# Recognizing a GNAT family acetyltransferase with a minibinder

A tryptophan on a β-strand is the landmark of this site, offering a broad ring for nonpolar side chains to rest on. It belongs to the target, a GNAT family N-acetyltransferase from Clavibacter. The binder is a 71-residue miniprotein with three strands and a helix. All structures here are models, so every effect on binding is a prediction rather than a measurement.

Target sequence: MPHDADDRSSAVEEVRPPIAPGAPGWDDFVALTDVVNCAQSHDLGHDAFVWLPQELIADYADVAHVRKRLFAARVEGRIVGRGLLTTWLNDPATSDVAVSVLPEHRRGGIGRALRECVERIALDEGCRTLTGFTMHPAEANGIPIPSPTGIGAVGADDPSSRFAVDAGYRLGQTARTSALDTVAAAPTLAAHLESARRAAGDEYRVISWVDAAPDRLLDDLAVLHTRMSTDTPQGDLPQAEDPWDADRIREAEARRASAGRTGLTTAVEHVATGRLVGFTEIAVSPSGRRSDGHAYTYQQDTLVLAEHRGHRLGMLLKVENLRLLAREAPEADRVVTWNADENRPMLRVNEALGFRHVGTSGSWLRELGRAR

Starting binder: MRREFYVFVRLDFALGLSFSFPFYFYYDDDDDDEDEESFFKRIELRVSLLVRFMYFVFGPVDATVIIVERR

Computed backbone of the complex, before any changes:
Amino acid sequence: MPHDADDRSSAVEEVRPPIAPGAPGWDDFVALTDVVNCAQSHDLGHDAFVWLPQELIADYADVAHVRKRLFAARVEGRIVGRGLLTTWLNDPATSDVAVSVLPEHRRGGIGRALRECVERIALDEGCRTLTGFTMHPAEANGIPIPSPTGIGAVGADDPSSRFAVDAGYRLGQTARTSALDTVAAAPTLAAHLESARRAAGDEYRVISWVDAAPDRLLDDLAVLHTRMSTDTPQGDLPQAEDPWDADRIREAEARRASAGRTGLTTAVEHVATGRLVGFTEIAVSPSGRRSDGHAYTYQQDTLVLAEHRGHRLGMLLKVENLRLLAREAPEADRVVTWNADENRPMLRVNEALGFRHVGTSGSWLRELGRAR
Amino acid sequence: MRREFYVFVRLDFALGLSFSFPFYFYYDDDDDDEDEESFFKRIELRVSLLVRFMYFVFGPVDATVIIVERR
């Protein structure tokens, strides 16, 4: 027994997630969720990634794909820190490390204690590579650390970057989060709508719906979803595809509804053929305004078939769907999207609509083992 | 000389959200710093980090990955 003093006085404890809301351990799970939400909101300056404990508990029921080990750090009985080790069962030599500490409790060694605890466990379980994830505000601090993918960066002086670099992680990639302020964008949307309607002319007609697609559109909508996997900017590719049918559309609608979300969809019909040739969807959060005062929605898939490009249908679809959003969820003032930095055509449309960069995430790697 | 690959990633979340990500990768047969095996490992790493990041944010996910070489 080497020693047991300071480790126990600042000790991290493993906790068992509850089986359901209201079950034993629920209050601790709510507190752990609050740590993550508060830390993310503080670091990002917005609440786009705030999730309810009821939404997150399903994460811990997924025993088919991952093994999760959850840790709490306490000060005077209060949970102020969360550690999570996630091991992917199809790649168990790689484990994800997540550490969150309430902002007012940072710089007291809690984050390091959580990280060292989960890293030691990962090493003991035979992990060879650790991954970690950081969230950064849009404005980088200090010299950029470029993504090795060649596009994207985080600030070297961002607290999250310093934490990761000091722990021996290196940046593996970045992702960009953008958001639209729908109130500020409304005058710009009107101009875009008028221009897009002129470009589409009489050849195209829009249709919108809430939640379930009309039955008569299911087959065309399924073709559009299938074409997302094959339809490139430079033309069609040989068939390696993700096939969709009407039943899969209905299953996706049911999954969204089970999560308490409203789906808002606009599609465009090519009048001469009677076929749908493009669509876009927004998912409306079941929660209302968050602590930052905003109500969030999430941009989902958008596609215009390659043979129908050049008529500004992507812009038409998005603007018409934002008008649907204003009617169906008038309290929603934010639309959030994610794009790979490589998806330039979609980024250009979003930027023209007024989407702005609101956060960057970093994915970090640390090799643990020696050569094998 | 330059070979281009389209990589499509679709993520369907238990949280009731879905996202699709197109990626384009380029492989240059003349690049002494990268052979074909390391190139496809670079694709695999990019996709794996995306999926794990999105799992970190949104929770349980079904991922579909399609890779097609462009002519």
């Amino acid at each position: 027994m080497p020693h047991d003093a300071d480790d126990r006085s600042s000790a991290v404890e493993e906790v068992r997630p509850p089986i359901a809301p209201g079950a034993p351990g629920w209050d601790d799970f709510v507190a752990l969720t609050d740590v993550v939400n508060c830390a993310q909101s503080h670091d990002l300056g917005h609440d786009a990634f705030v999730w309810l404990p009821q939404e997150l508990i399903a994460d811990y029921a997924d025993v088919a794909h991952v093994r999760k080990r959850l840790f709490a750090a306490r000060v005077e009985g209060r949970i102020v820190g969360r550690g999570l080790l996630t091991t992917w069962l199809n790649d168990p030599a790689t484990s994800d490390v997540a550490v969150s500490v309430l902002p007012e409790h940072r710089r007291g060694g809690i984050g390091r204690a959580l990280r060292e605890c989960v890293e030691r466990i990962a090493l003991d379980e035979g992990c060879r590579t650790l991954t970690g994830f950081t969230m950064h505000p849009a404005e980088a601090n200090g010299i950029p650390i470029p993504s090795p993918t060649g596009i994207g960066a985080v600030g070297a002086d961002d607290p999250s970057s310093r934490f990761a670099v000091d722990a021996g992680y290196r940046l593996g990639q970045t992702a960009r989060t953008s958001a639209l302020d729908t109130v500020a964008a409304a005058p710009t949307l009107a101009a875009h709508l008028e221009s897009a309607r002129r470009a589409a002319g009489d050849e195209y007609r829009v249709i919108s719906w809430v939640d379930a697609a009309p039955d008569r559109l299911l087959d065309d909508l399924a073709v559009l979803h299938t074409r997302m996997s094959t339809d490139t900017p430079q033309g069609d590719l040989p068939q390696a595809e993700d096939p969709w049918d009407a039943d899969r559309i209905r299953e996706a609608e049911a999954r969204r509804a089970s999560a308490g979300r409203t789906g808002l969809t606009t599609a465009v019909e090519h009048v001469a053929t009677g076929r749908l040739v493009g669509f876009t969807e927004i998912a409306v959060s079941p929660s209302g305004r968050r602590s930052d005062g905003h109500a969030y929605t999430y941009q989902q898939d958008t596609l215009v078939l390659a043979e129908h490009r050049g008529h500004r249908l992507g812009m038409l679809l998005k603007v018409e769907n934002l008008r649907l959003l204003a009617r169906e969820a008038p309290e929603a003032d934010r639309v959030v999207t994610w794009n790979a930095d490589e998806n330039r055509p979609m980024l250009r449309v979003n930027e023209a609509l007024g989407f702005r960069h609101v956060g960057t995430s970093g994915s970090w790697l640390r090799e643990l083992g020696r050569a094998r | 000389m330059r070979r281009e690959f389209y990589v499509f990633v679709r993520l369907d979340f238990a949280l009731g959200l879905s996202f699709s990500f197109p990626f384009y990768f380029y492989y240059d047969d003349d690049d002494d710093d990268e052979d074909e095996e390391s190139f496809f490992k670079r694709i695999e790493l990019r996709v794996s980090l995306l999926v794990r990041f999105m799992y970190f944010v949104f929770g349980p996910v079904d991922a579909t990955v399609i890779i097609v070489e462009r002519r």

At the start, the binder's F19, F21 and F58 gather around that tryptophan, W338. The binder's second strand forms backbone hydrogen bonds with target Q300 and D301, while its helix lies across target W88, F133 and M135. Each variant is made from the best design so far and compared with it.

## The first loop and the strands

L15R, in the loop between the binder's first two strands, gives a predicted gain. The leucine lies against target W51 and E55, with a backbone hydrogen bond to R261. Arginine keeps the W51 contact and the hydrogen bond, and adds a salt bridge to target D59. A long side chain with a positive tip probably suits this partly aromatic, partly acidic surface. The change is carried forward.

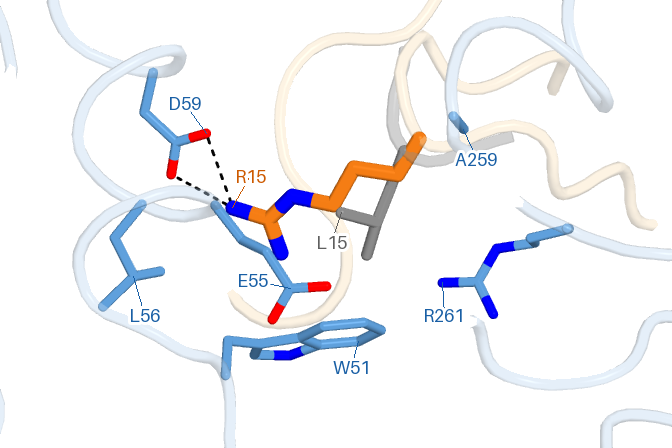
L15R beside target W51, E55, D59 and R261, with the old side chain in gray, the new one in orange and target residues in blue. In every panel, a dashed line is a polar contact in that particular model; a bond that most other predictions lack is treated as absent in the text.

G16R, at the start of the second strand, is computed to be strongly unfavorable. The glycine only grazes the target, near R255, R256 and R261, and the variant cannot be placed with confidence. Arginine may bring too much bulk and positive charge to this spot, or the turn may need glycine's flexibility.

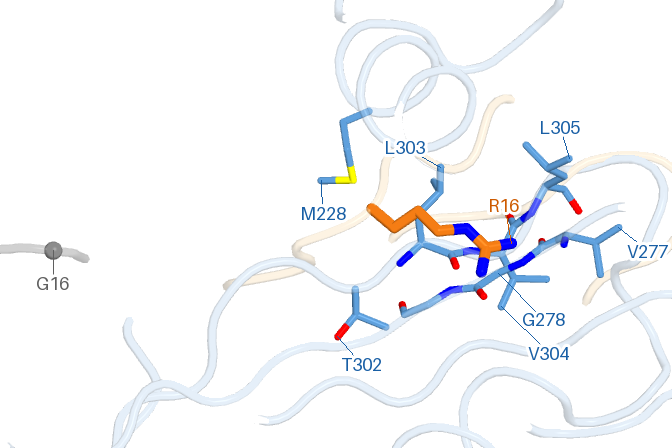
G16R overlaid on the earlier design's pose, with target M228, F279, T302 and L303.

Y24P+V68N brings a large predicted loss. Binder Y24, on the second strand, has no consistent target contact at this stage, while V68, on the third, rests on target P238. No reliable binding arrangement emerges. Proline lacks the backbone NH that strands use for pairing and could disturb the fold, but the two changes are not separated here.

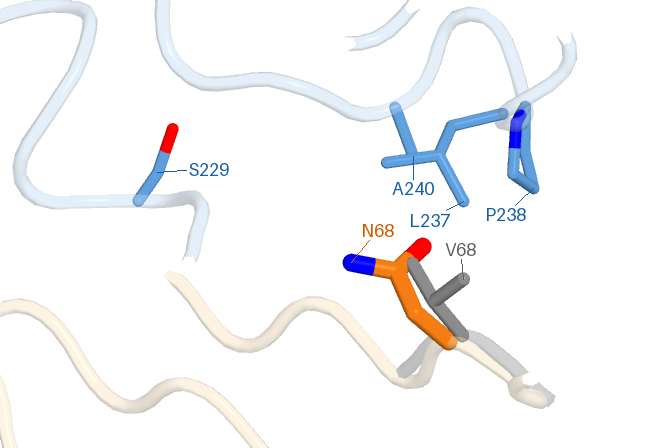
V68N overlaid on the earlier design's pose, near target S229, L237, P238 and A240.

## The helix face

For L49F+F58M, both in the binder's helix, the predicted loss is large. L49 fits against target G172, Q173, S363 and L365, whereas phenylalanine keeps only Q173 and S363. Binder F58 lies against target F49 and W51, whereas methionine merely brushes W51 and W338. Both positions lose packing, so either change could be responsible.

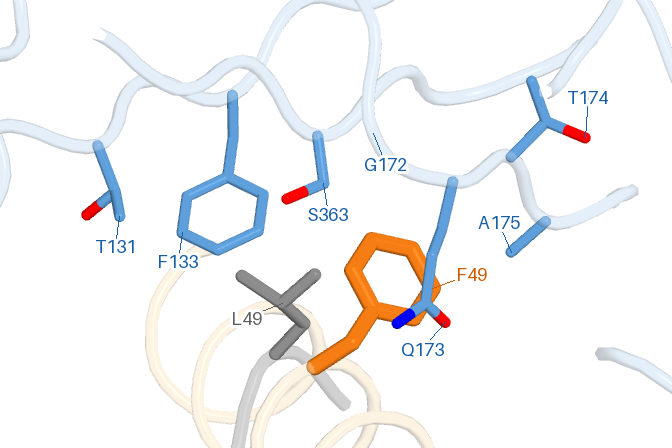
L49F among target F133, G172, Q173 and S363.

Y55I is computed to be highly unfavorable. The binder's tyrosine spreads across target V66, K68 and W88, and with isoleucine the model finds no dependable placement. Keeping the position hydrophobic is apparently not enough: a short, branched side chain probably cannot cover what the flat ring does.

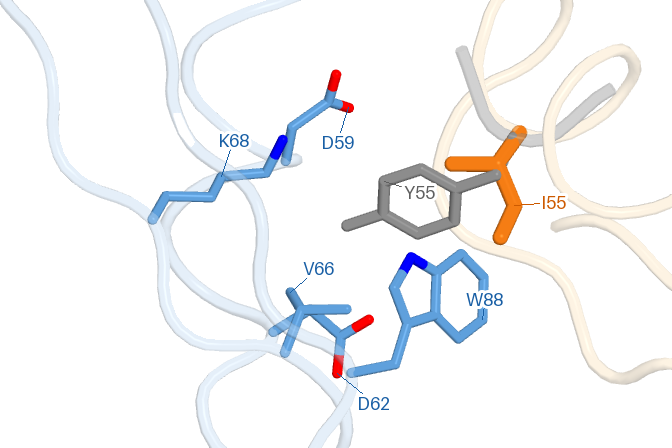
Y55I overlaid on the earlier design's pose, with target D62, V66, K68 and W88.

P22D+Y55D produces a large predicted loss. Binder position 22, on the second strand, hardly meets the target as either residue. D55 still touches target W88, but gives up V66 and K68 and puts a negative charge near D59 and D62. P22D may contribute, although both replacements of Y55 are consistent with a need for its ring.

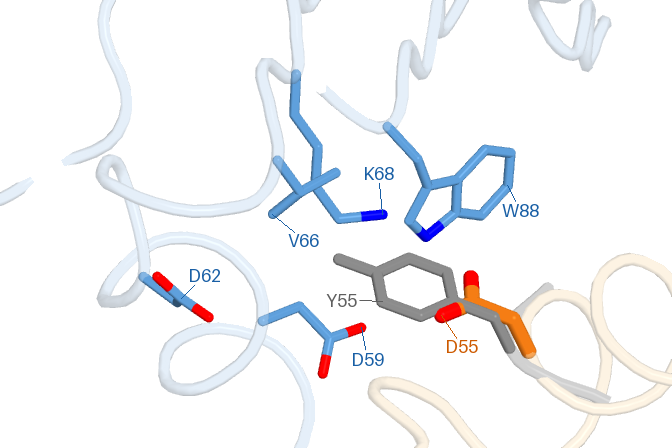
Y55D with target D59, D62, V66, K68 and W88.

With Y6I+F56S, the result is a large predicted loss. Binder Y6, on the first strand, only skims target M228, S229 and D231, while F56 sits on the nonpolar patch of A98, F133 and M135. The modeled complex becomes uncertain. A small, polar serine would leave that patch poorly covered, making F56S the likelier cause, though it is not tested alone.

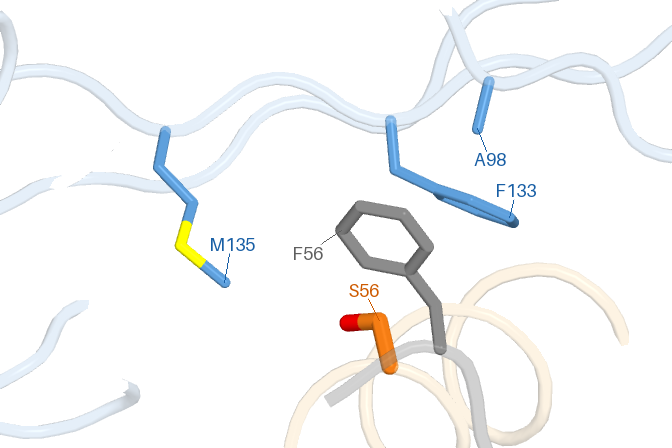
F56S overlaid on the earlier design's pose, facing target A98, F133 and M135.

L45M is computed to be unfavorable. The binder's leucine rests against target L365, but methionine holds no steady contact, and nearby binder L49 slips off target G172. Leucine's branched, less flexible shape seems to seat this part of the helix better.

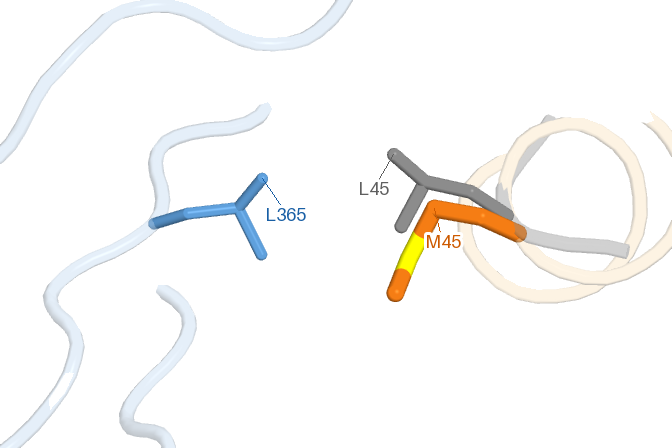
L45M next to target L365.

V57Q leads to a predicted loss. Binder V57 touches target F49 and M135, and its backbone hydrogen-bonds to W51. Glutamine retains F49 and the hydrogen bond but loses M135, and the salt bridge from binder R52 to target D96 also disappears. A polar amide is probably a poorer match for these nonpolar neighbors. The best design so far still carries only L15R.

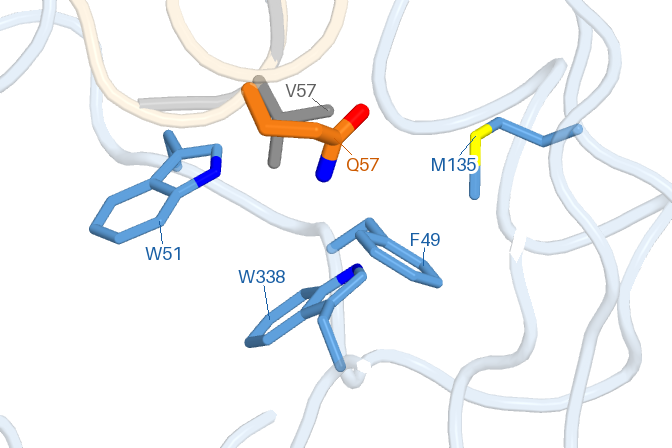
V57Q among target F49, W51, M135 and W338.

## The strands against the target's loops and helices

F23K, on the second strand, registers a large predicted loss. The phenylalanine lies on target A340 and E342, and the lysine variant has no convincing position on the target. Although lysine might seem a good partner for E342, the ring's packing, against the target or within the binder, appears to matter more.

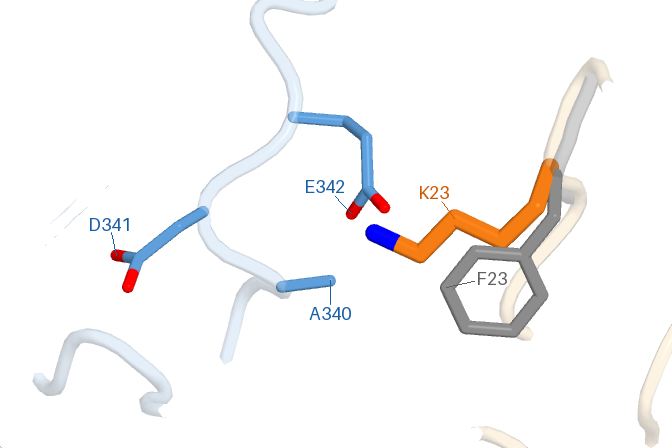
F23K overlaid on the earlier design's pose, beside target A340, D341 and E342.

D12E+V68N is computed to be favorable. On the first strand, binder D12 scarcely reaches target R248 and R255. Glutamate, longer by a methylene group, forms salt bridges with both and leans on W244. On the third strand, N68 trades valine's contact with target P238 for a hydrogen bond to the backbone of A240. Binder Y6 and R10 also gain hydrogen bonds to the target backbone, though R10 loses its salt bridge to D301.

Either change may supply the gain, and both are carried forward. Since N68 is accommodated here, Y24P becomes the likelier cause of the earlier loss with Y24P+V68N.

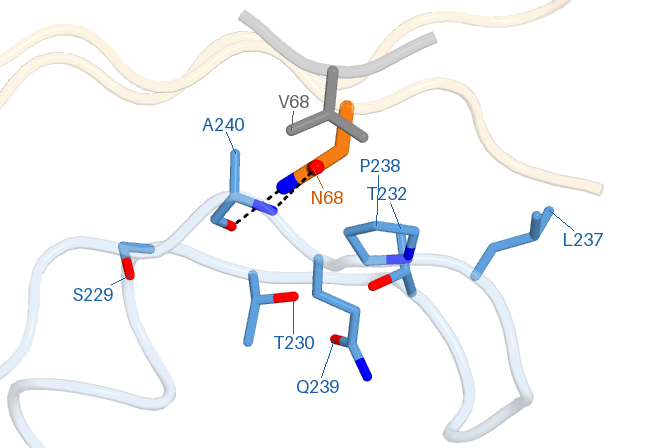
V68N beside target P238, Q239 and A240.

I66V+R70L yields a predicted gain. On the third strand, the smaller valine keeps isoleucine's contacts with target A240, E241 and D242 and adds S229. In the binder's tail, R70 has no lasting target contact, whereas leucine settles on T232. Closer packing along this stretch of the target is a plausible explanation, although the credit cannot be divided. Both changes join the best design so far.

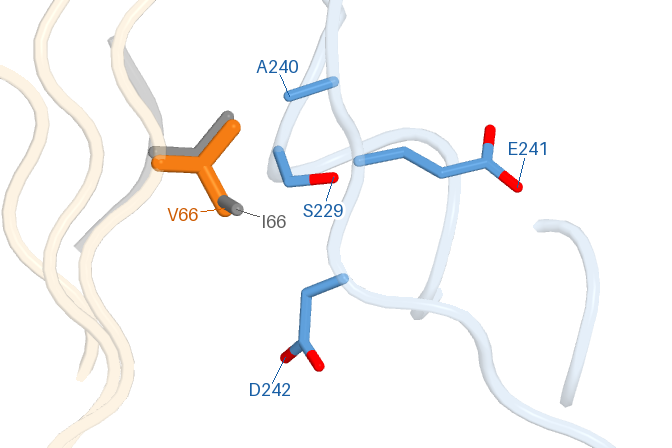
I66V with target S229, A240, E241 and D242.

R10P, on the first strand, is computed to be strongly unfavorable. Despite lying near the like-charged target R248, the arginine hydrogen-bonds to the backbone of H225, pairs with D242 and rests on W244. The proline variant cannot be positioned reliably. Proline removes the charge and reach behind those contacts and may also distort the strand.

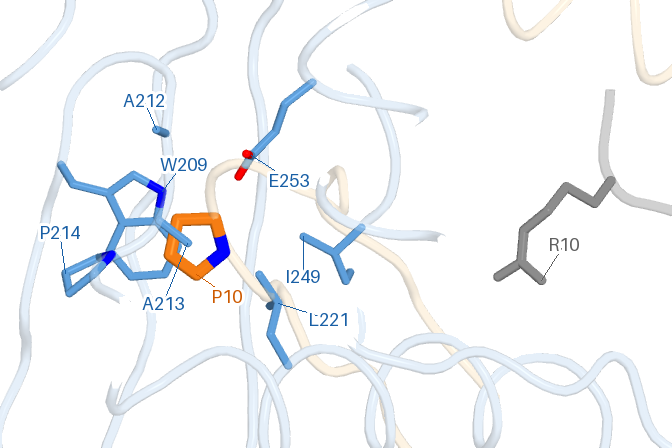
R10P overlaid on the earlier design's pose, with target W209, L221, I249 and E253.

F21L+V66P carries a large predicted loss. Binder L21 still touches target W338, as the phenylalanine does, but binder F19 and F58 lose that contact while L50 and F53 pick it up. P66 keeps only target E241, losing S229, A240 and D242. A disrupted third strand, rearranged packing around the tryptophan, or both could account for the result.

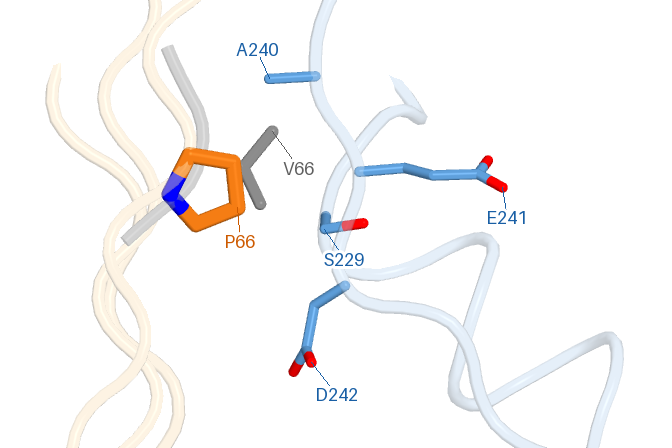
V66P with target S229, A240, E241 and D242.

Y6I+S18Q leaves predicted binding essentially unchanged. Binder I6 keeps the tyrosine's contact with target T232 but cannot make its hydrogen bond to the backbone of M228. On the second strand, Q18 preserves serine's backbone bond to target Q300, adds a hydrogen bond to D301 and touches W244, which binder E12 leaves. These effects may cancel, and neither change is kept. The tolerance of I6, albeit in a different background, supports F56S as the main problem in Y6I+F56S.

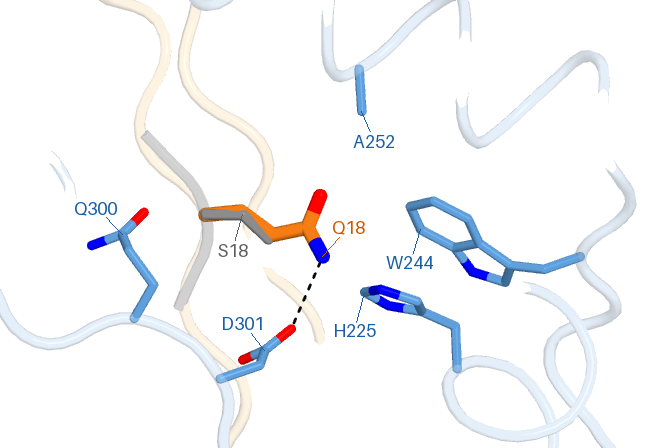
S18Q among target H225, W244, Q300 and D301.

## The whole interface

The best design overall carries D12E+L15R+I66V+V68N+R70L. It shows a large predicted gain over the starting binder, and its interface is modeled with confidence.

Final binder: MRREFYVFVRLEFARGLSFSFPFYFYYDDDDDDEDEESFFKRIELRVSLLVRFMYFVFGPVDATVVINELR

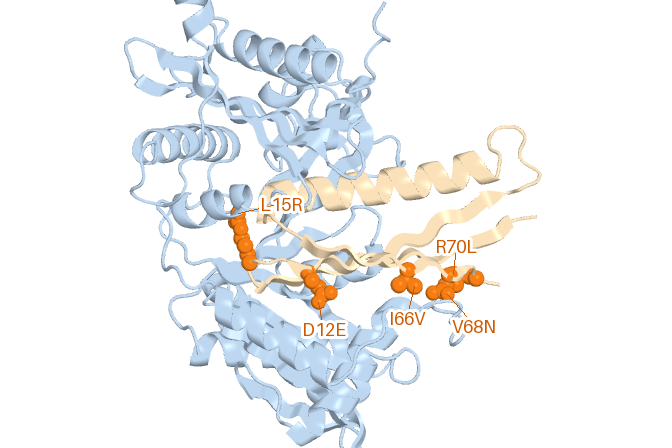
The final complex, with the target in pale blue, the binder in pale orange and side chains that differ from the start as orange spheres.

The predictions favor a binder with a well-fitted nonpolar and aromatic core. On its helix, that means leucine at 45 against target L365, tyrosine at 55 across V66, K68 and W88, and a compact nonpolar residue at 57. On its second strand, they favor phenylalanine at 23 against target A340. Paired changes give less direct support for keeping binder L49, for F56 over target F133 and M135, and for F21 and F58 around W338.

Around this core, the models prefer long charged side chains that reach their partners: binder R15 to target D59, R10 to D242, and E12 to R248 and R255. Along the target's 231–242 loop, they favor valine at binder position 66, a hydrogen-bonding asparagine at 68 and leucine at 70. These three residues and E12 are supported only in pairs.

The predictions argue against arginine in place of binder G16, new prolines in the strands, removing the ring at 55, and polar or charged residues where the binder covers nonpolar target surface. Even swaps between hydrophobic residues are computed to be costly when the shape no longer fits.